The target is the immunity MXAN-0049 protein domain-containing protein from Paenibacillus.

Target sequence, possibly a single domain: MQNYYLIQDDTRVSHKIYPAHFTNLKLPFEKMPPVQICEVHTAPSSEYVDWMLQPTMLVSDRLKRILEKYNLYVRFKSIYLIDKINDRQSLYWFSKIPRIEGLSELTEFNPHDQSIKKLVLDRGKVKGNHIFKIKGIRESYCMISEDVAESLLRRGINGFVLTKVALDELGVC

Starting nanobody, numbered sequentially along the chain like the target: QVQLVESGGGLVQVGGSLRLSCVVSGSVDDGANGGWYRQAPGKRREMVADIIFDGDKDYAGSVKGRFTISRDNAKKTSYLQMNNVKPEDTGVYYCRLDDGGSYWGQGTQVTVSS

In silico complex, binder last:
């Protein structure tokens, strides 16, 4: 029986290196060039982290090599982050994670804005999926299976926090 | 031009063993990562075992402890040792190689019978 986790950015990392002013961040993924370059400026407290979902999903090369094995339909486009002052080049990947039907009828929404009050996944709908987003919600939530979570933790992948997600065991049969 | 050729598939009894091989030909960077995937009827192709980087390996939870992936770089060959096979292991097994893009073999059928 696979458990599933909501994977979110670790907000305790306050000085992430992220190309926030890169002009192509607002492009739809489909319109991004396959290879991009952006200069970044760093301070001594700055950190390169592996997982960055917001504002546009960006993952380190070592994390990309893991994710692509678990979901053949995640799409990636490269970006090189160049720190000229410290003579450092870092390969990152813009990423597009597919959305699936996965909500249980037990999911509760706040009535005034339809935000998630209680997220419940349908085990039958999500079974066999390792990395996915959910159709039918406002939030840009990303889910991973227990197999993926263990792989990331074993390898010391950073930049994220995990929250176990409730599962509806009764699926519609 | 890169080609992957799987071999070693076939019929195997429940609880038995089988070894799959994938020979890589053509121009490939040394140390390119690769793995084994399977597709059961009506299901998506899913990772079974992969050598991610630096010889580090991942296994699907359903095969952990039963299957072992290995590579012989001198022979440009990847292996999947399948032990204690179950009916759920039935499917088409594909080898994959990542080298600037993803390359796939044509697949080899594994059928687990009681």
């Amino acid at each position: 029986m696979q458990n599933y986790y909501l994977i979110q950015d670790d907000t305790r990392v306050s000085h992430k290196i992220y190309p926030a002013h890169f002009t192509n961040l607002k492009l739809p993924f489909e319109k991004m060039p396959p290879v991009q370059i952006c200069e970044v400026h760093t301070a001594p407290s700055s950190e390169y982290v592996d997982w960055m979902l917001q504002p546009t999903m960006l993952v380190s090369d070592r994390l990309k090599r893991i994710l692509e094995k678990y979901n053949l339909y995640v799409r990636f486009k490269s970006i090189y982050l160049i720190d000229k002052i410290n003579d450092r080049q870092s390969l990152y990947w813009f990423s597009k994670i597919p959305r699936i039907e996965g909500l249980s009828e037990l999911t509760e929404f706040n009535p005034h804005d339809q935000s998630i009050k209680k997220l419940v996944l349908d085990r039958g709908k999500v079974k066999g999926n390792h990395i996915f987003k959910i159709k039918g919600i406002r939030e840009s939530y990303c889910m991973i299976s227990e197999d993926v979570a263990e792989s990331l933790l074993r390898r010391g992948i950073n930049g994220f926090v995990l929250t176990k997600v409730a599962l509806d065991e009764l699926g519609v049969c | 031009q890169v080609q992957l050729v799987e071999s070693g598939g076939g019929l195997v009894q429940v609880g038995g063993s089988l070894r799959l091989s994938c020979v890589v030909s053509g121009s490939v960077d040394d140390g390119a990562n690769g793995g084994w995937y399977r597709q059961a009827p009506g299901k998506r192709r899913e990772m079974v075992a992969d050598i991610i980087f630096d010889g580090d390996k991942d296994y699907a939870g359903s095969v952990k402890g039963r299957f072992t992936i290995s590579r012989d770089n001198a022979k440009k060959t990847s292996y999947l040792q399948m032990n204690n096979v179950k009916p759920e292991d039935t499917g088409v097994y594909y080898c994959r190689l990542d080298d600037g893009g993803s390359y796939w073999g044509q697949g080899t059928q594994v059928t687990v019978s009681s």

All structures and binding effects here are model predictions, and experiments might show otherwise.

## Candidate 1: D50E and D58N

With D50E and D58N, the binder is predicted to bind the target far less readily. Both positions lie in CDR2. In the starting design, which serves as the first template, Asp50 packs against target Lys69 and forms a salt bridge with it. Binder Asp58 hydrogen-bonds to target Tyr70 and Ser151, rests against Tyr70, and forms salt bridges with Arg154 and Arg155.

The candidate has no reliable docked structure. Glutamate keeps the charge but lengthens the side chain, whereas asparagine keeps the size but removes the charge. Either could be responsible, and neither is retained.

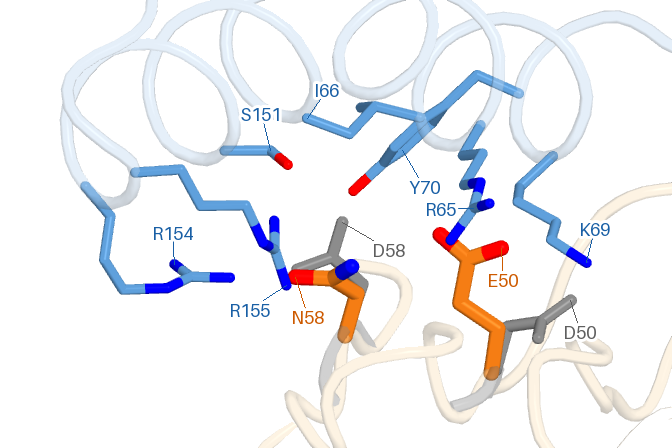
D50E and D58N are overlaid on the template's pose near target Lys69, Tyr70, Arg154 and Arg155, with old side chains in gray, new ones in orange and target residues in blue. These views use one predicted model apiece and draw its polar contacts as dashes; only those that persist from model to model count as bonds in the text.

## Candidate 2: D50W and D58S

Should the binder carry D50W and D58S, its predicted affinity falls sharply. No dependable binding mode emerges. Tryptophan puts a large neutral ring where an acid met target Lys69, and serine cannot offer Arg154 and Arg155 a countercharge. Lost charge pairing and crowding are both plausible causes, but the paired mutations cannot be judged separately. The template is unchanged.

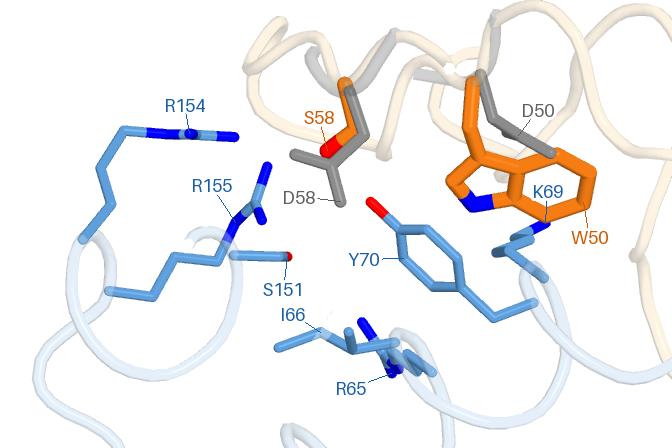
D50W and D58S are overlaid on the template's pose beside target Lys69, Tyr70, Arg154 and Arg155.

## Candidate 3: D58L

If D58L is introduced, the computed result is severely impaired binding. The binder's placement becomes uncertain. Leucine might in principle pack against target Tyr70, but it can neither make the hydrogen bonds of Asp58 nor pair with the arginines. This suggests that hydrophobic contact is a poor substitute at so polar a site, and Asp58 stays.

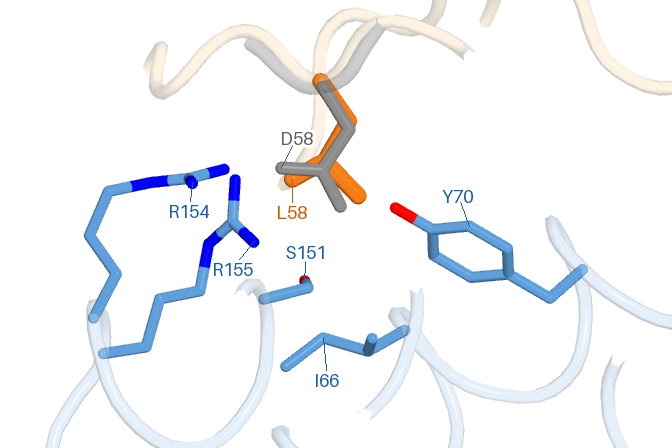
D58L is overlaid on the template's pose among target Tyr70, Ser151, Arg154 and Arg155.

## Candidate 4: D50N

Bearing D50N alone, the binder is expected to engage the target much less readily. No convincing complex is obtained. Asparagine is close to aspartate in shape and can still hydrogen-bond, but it cannot form the salt bridge to target Lys69. The negative charge therefore appears to be what matters, and the template keeps Asp50.

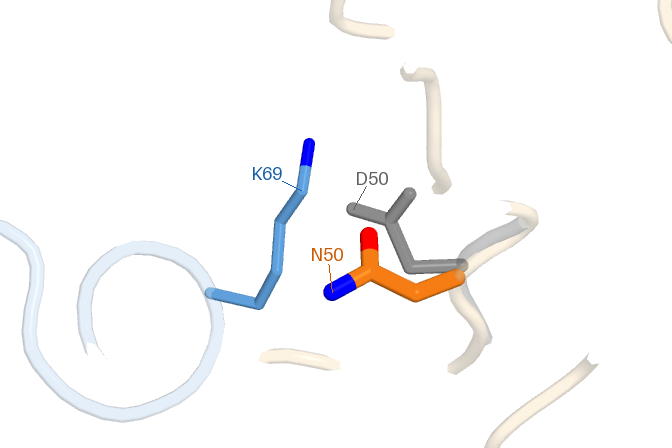
D50N is overlaid on the template's pose next to target Lys69.

## Candidate 5: D58N

Should the binder carry only D58N, its modelled affinity drops steeply. Its position on the target is again unresolved. An amide could conceivably preserve hydrogen bonds to target Tyr70 and Ser151, so the loss of charge beside Arg154 and Arg155 is the likelier cause. The mutation is discarded. Because it is enough to disrupt the modelled complex, candidate 1 says little about whether position 50 accepts glutamate.

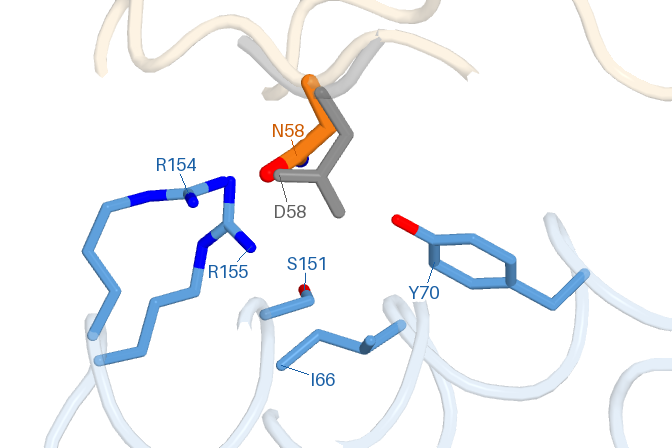
D58N is overlaid on the template's pose near target Tyr70, Ser151, Arg154 and Arg155.

## Candidate 6: F53L

If F53L is introduced, binding is predicted to suffer greatly. In the template, Phe53 of CDR2 lies against Arg62, Arg65, Ile66 and Arg155, all in target helices. The leucine variant yields no trustworthy arrangement. A flat aromatic ring suits such a surface because it can cover both an aliphatic side chain and the broad faces of arginines. Leucine is smaller and branched, and probably covers them less well. Phe53 stays.

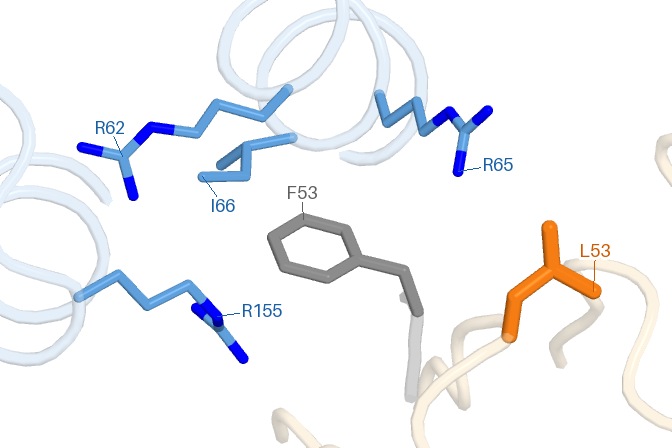
F53L is overlaid on the template's pose against target Arg62, Arg65, Ile66 and Arg155.

## Candidate 7: N33S and D56N

With N33S and D56N, the binder is predicted to bind the target far more readily. In CDR1, Asn33 has no persistent contact with the target, whereas Ser33 hydrogen-bonds to target Lys69. In CDR2, Asp56 forms a salt bridge with target Arg155, whereas Asn56 only grazes that residue. Binder Asp54, itself unchanged, now packs against Arg155 and forms a salt bridge with it.

Arg155 thus exchanges one acidic partner for another, while Lys69 gains a polar contact. The gain could stem from either change or both, so neither mutation can be credited alone. This candidate becomes the template.

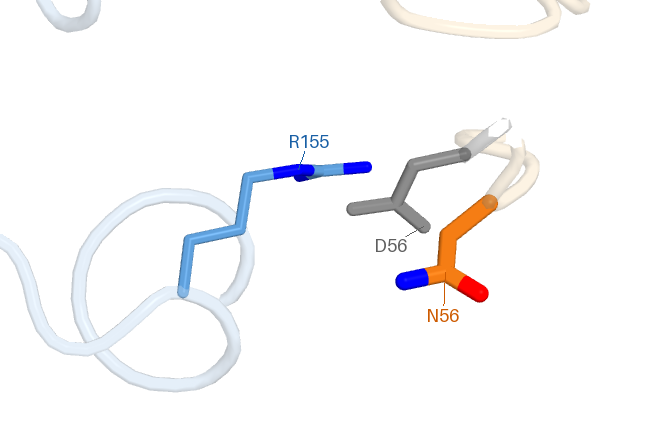
D56N is shown beside target Arg155.

## Candidate 8: N56D and D58N

Should the new template carry N56D and D58N, its expected affinity falls a long way. The pair effectively moves a negative charge from position 58 to position 56, at the edge of target Arg155, and no reliable complex results. An acid at 56 apparently cannot replace Asp58 and its links to Tyr70, Ser151, Arg154 and Arg155. Since D58N was already damaging by itself, the effect of the reversion at 56 remains unknown. Both mutations are dropped.

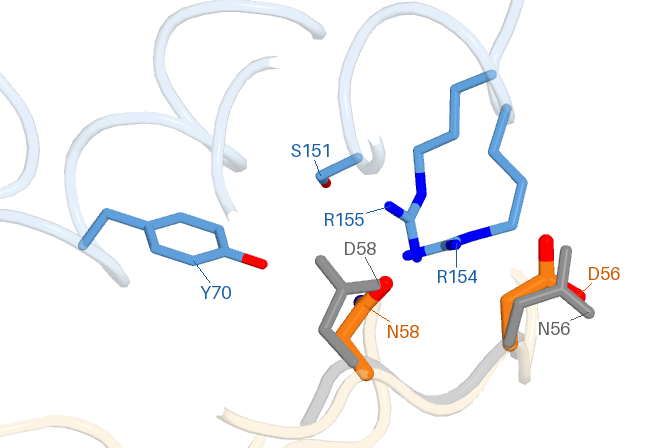
N56D and D58N are overlaid on the template's pose near target Tyr70, Ser151, Arg154 and Arg155.

## Candidate 9: N56E

If N56E is introduced, the prediction is a major impairment of binding. Asn56 makes only marginal contact with target Arg155, and glutamate might seem a natural partner for that arginine, yet the variant has no well-defined binding mode. The contacts do not explain this. The longer acid may disturb the pairing of binder Asp54 with Arg155, although the starting design does dock with the shorter aspartate at 56. Asn56 is kept.

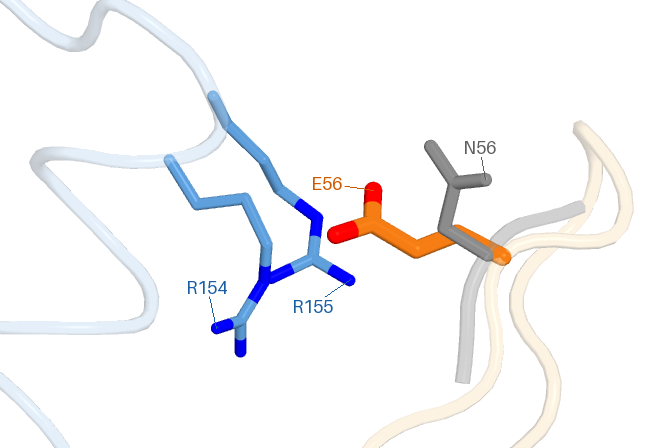
N56E is overlaid on the template's pose beside target Arg154 and Arg155.

## Candidate 10: D50S

Given D50S, the binder is modelled as binding much less readily. It cannot be placed on the target with confidence. Serine is short and neutral, so it cannot reproduce the salt bridge from Asp50 to target Lys69. Together with D50N, this suggests that the lysine needs a countercharge here, even in a binder that also offers it Ser33. The template stands.

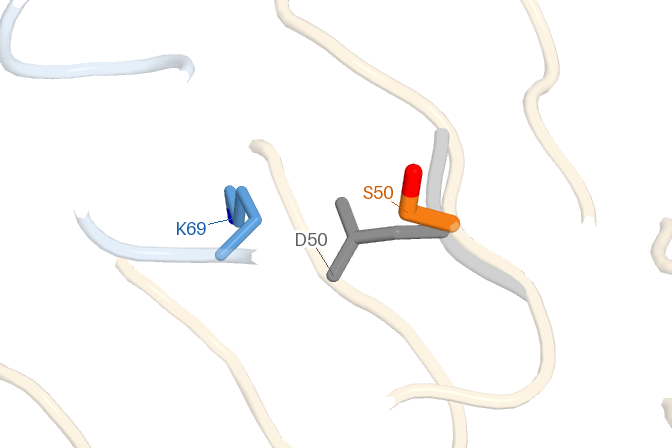
D50S is overlaid on the template's pose next to target Lys69.

## Candidate 11: F53Y

Should the binder carry F53Y, its predicted affinity rises. Phe53 in the current template packs against target Arg62, Arg65 and Ile66, and Tyr53 meets the same residues. Keeping the ring fits the earlier inference from leucine that this site favors an aromatic side chain. The added hydroxyl may suit the polar surroundings of the arginines, but no new hydrogen bond appears to account for the gain. This candidate becomes the template.

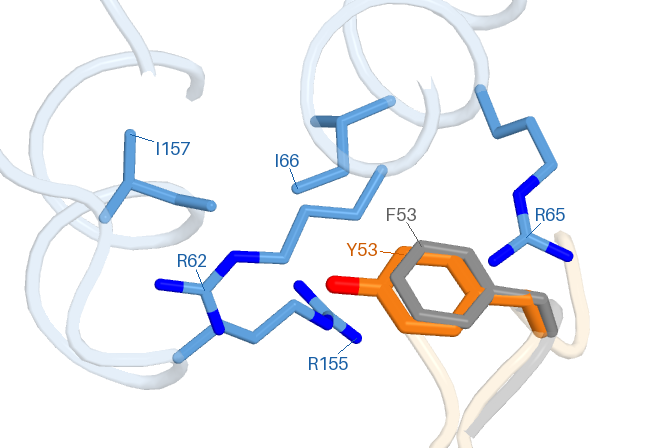
F53Y is shown with target Arg62, Arg65, Ile66, Arg155 and Ile157.

## Candidate 12: D98N

If D98N is introduced, computed binding is heavily impaired. Asp98 in CDR3 forms a salt bridge with target Lys69 but also lies near the like-charged Glu68. Asparagine would remove both the attraction and the repulsion, and the variant gives no credible docked structure. The attraction to Lys69 seems to outweigh the cost of being near Glu68, so Asp98 remains.

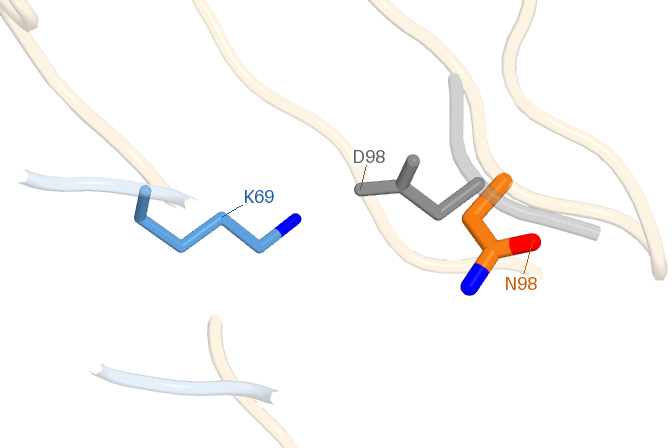
D98N is overlaid on the template's pose next to target Lys69.

## Candidate 13: D54Y

With D54Y, the binder is expected to bind far less readily. Asp54 has packed against target Arg155 and paired with its charge since candidate 7, and replacing it leaves the binder's placement in doubt. Although tyrosine can stack on arginine, it is neutral and much bulkier. The lost salt bridge, the added size or both may be responsible. The mutation is not adopted.

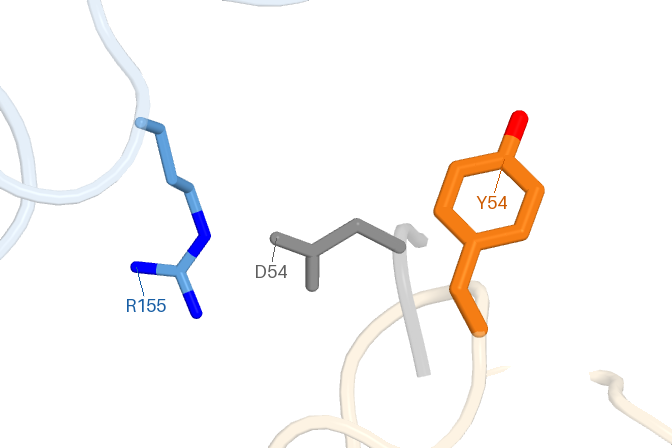
D54Y is overlaid on the template's pose beside target Arg155.

## Candidate 14: N56W

Should the binder carry N56W, its modelled affinity falls, though less steeply than with glutamate there. Where Asn56 just brushes target Arg155, Trp56 packs against both Arg154 and Arg155. The added contact does not itself explain the decline. Possibly the large ring interferes with the way these arginines meet binder Asp54 and Asp58. The template retains Asn56.

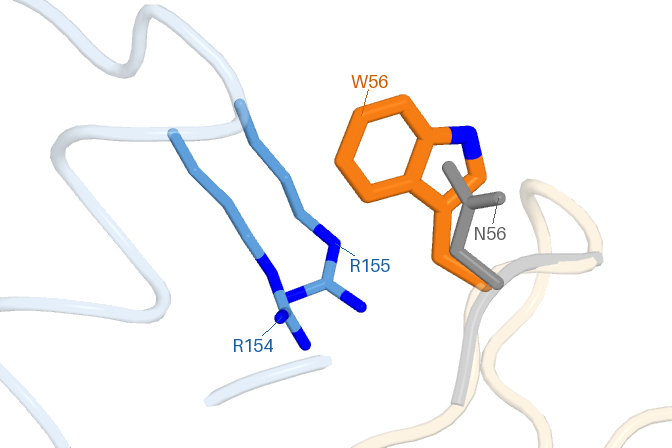
N56W is shown against target Arg154 and Arg155.

## Candidate 15: I52W and R96L

If I52W and R96L are introduced, binding is predicted to be greatly weakened. In the template, Ile52 of CDR2 packs against target Lys69 and Arg155. Arg96 of CDR3 hydrogen-bonds to the backbone of target Glu68 while sitting near the like-charged Lys69.

No dependable complex is found for the variant. Tryptophan may crowd the space between Lys69 and Arg155, and leucine would give up the hydrogen bond along with the repulsion. Their contributions cannot be separated, and neither is carried forward.

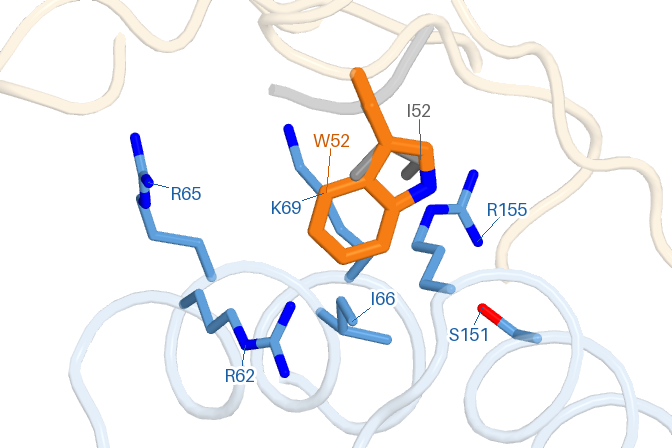
I52W is overlaid on the template's pose among target Arg65, Ile66, Lys69 and Arg155.

## Candidate 16: D54L and D98Q

Bearing D54L and D98Q, the binder is predicted to bind much less readily. The mutations remove the acids that pair with target Arg155 and Lys69, respectively, and the binding mode becomes uncertain. The result agrees with the earlier neutral substitutions at each position, although it cannot be assigned to either mutation. The template is unchanged.

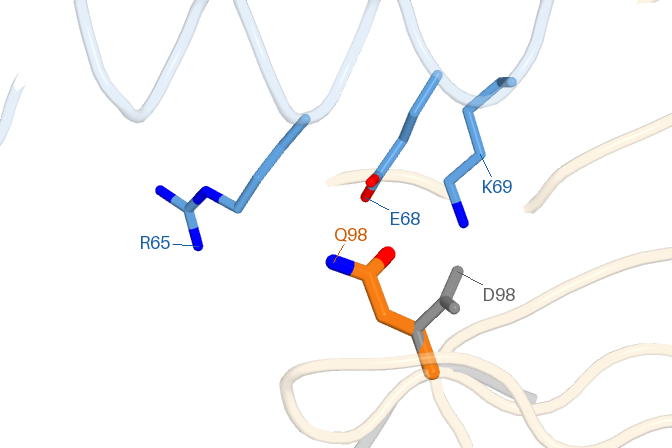
D98Q is overlaid on the template's pose near target Arg65, Glu68 and Lys69.

## The final design

The best design is candidate 11, which carries N33S, F53Y and D56N. It is predicted to bind far better than the starting nanobody, and its interface is modelled with confidence.

Final sequence: QVQLVESGGGLVQVGGSLRLSCVVSGSVDDGASGGWYRQAPGKRREMVADIIYDGNKDYAGSVKGRFTISRDNAKKTSYLQMNNVKPEDTGVYYCRLDDGGSYWGQGTQVTVSS

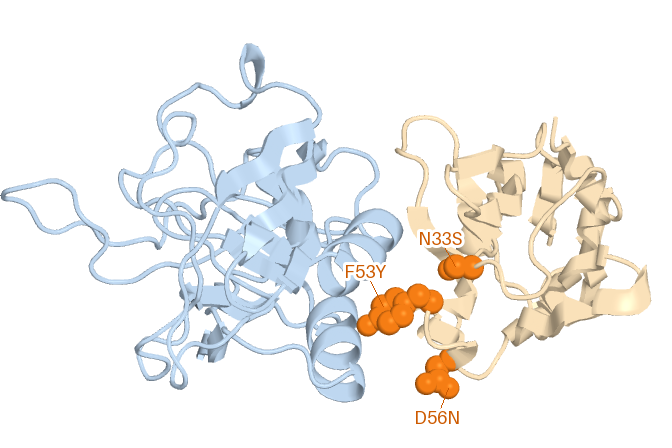
The final complex is shown with the target in pale blue, the binder in pale orange and the side chains that differ from the start as orange spheres.

## What the target favors

The predictions favor a binder that meets the target's basic helical surface with well-placed acids. Asp50 and Asp98 pair with target Lys69, Asp54 pairs with Arg155, and Asp58 links Arg154 and Arg155 to Tyr70 and Ser151. They also favor an aromatic ring at binder position 53, against target Arg62, Arg65 and Ile66, with tyrosine ahead of phenylalanine. Small neutral polar residues, Ser33 and Asn56, are favored as a pair.

Binder Ile52 and Arg96 are best left in place, though they were only changed together. Framework residues add contacts whose importance is untested, including binder Tyr37 and Met47 on target Lys69, binder Arg45 and Trp104 on target Leu72, and binder Lys64 with target Glu150.

The predictions argue against neutralizing binder position 50, 54, 58 or 98, against leucine at 53, and against glutamate or tryptophan at 56. Extra charge or extra contact near the target's arginines does not by itself improve predicted binding.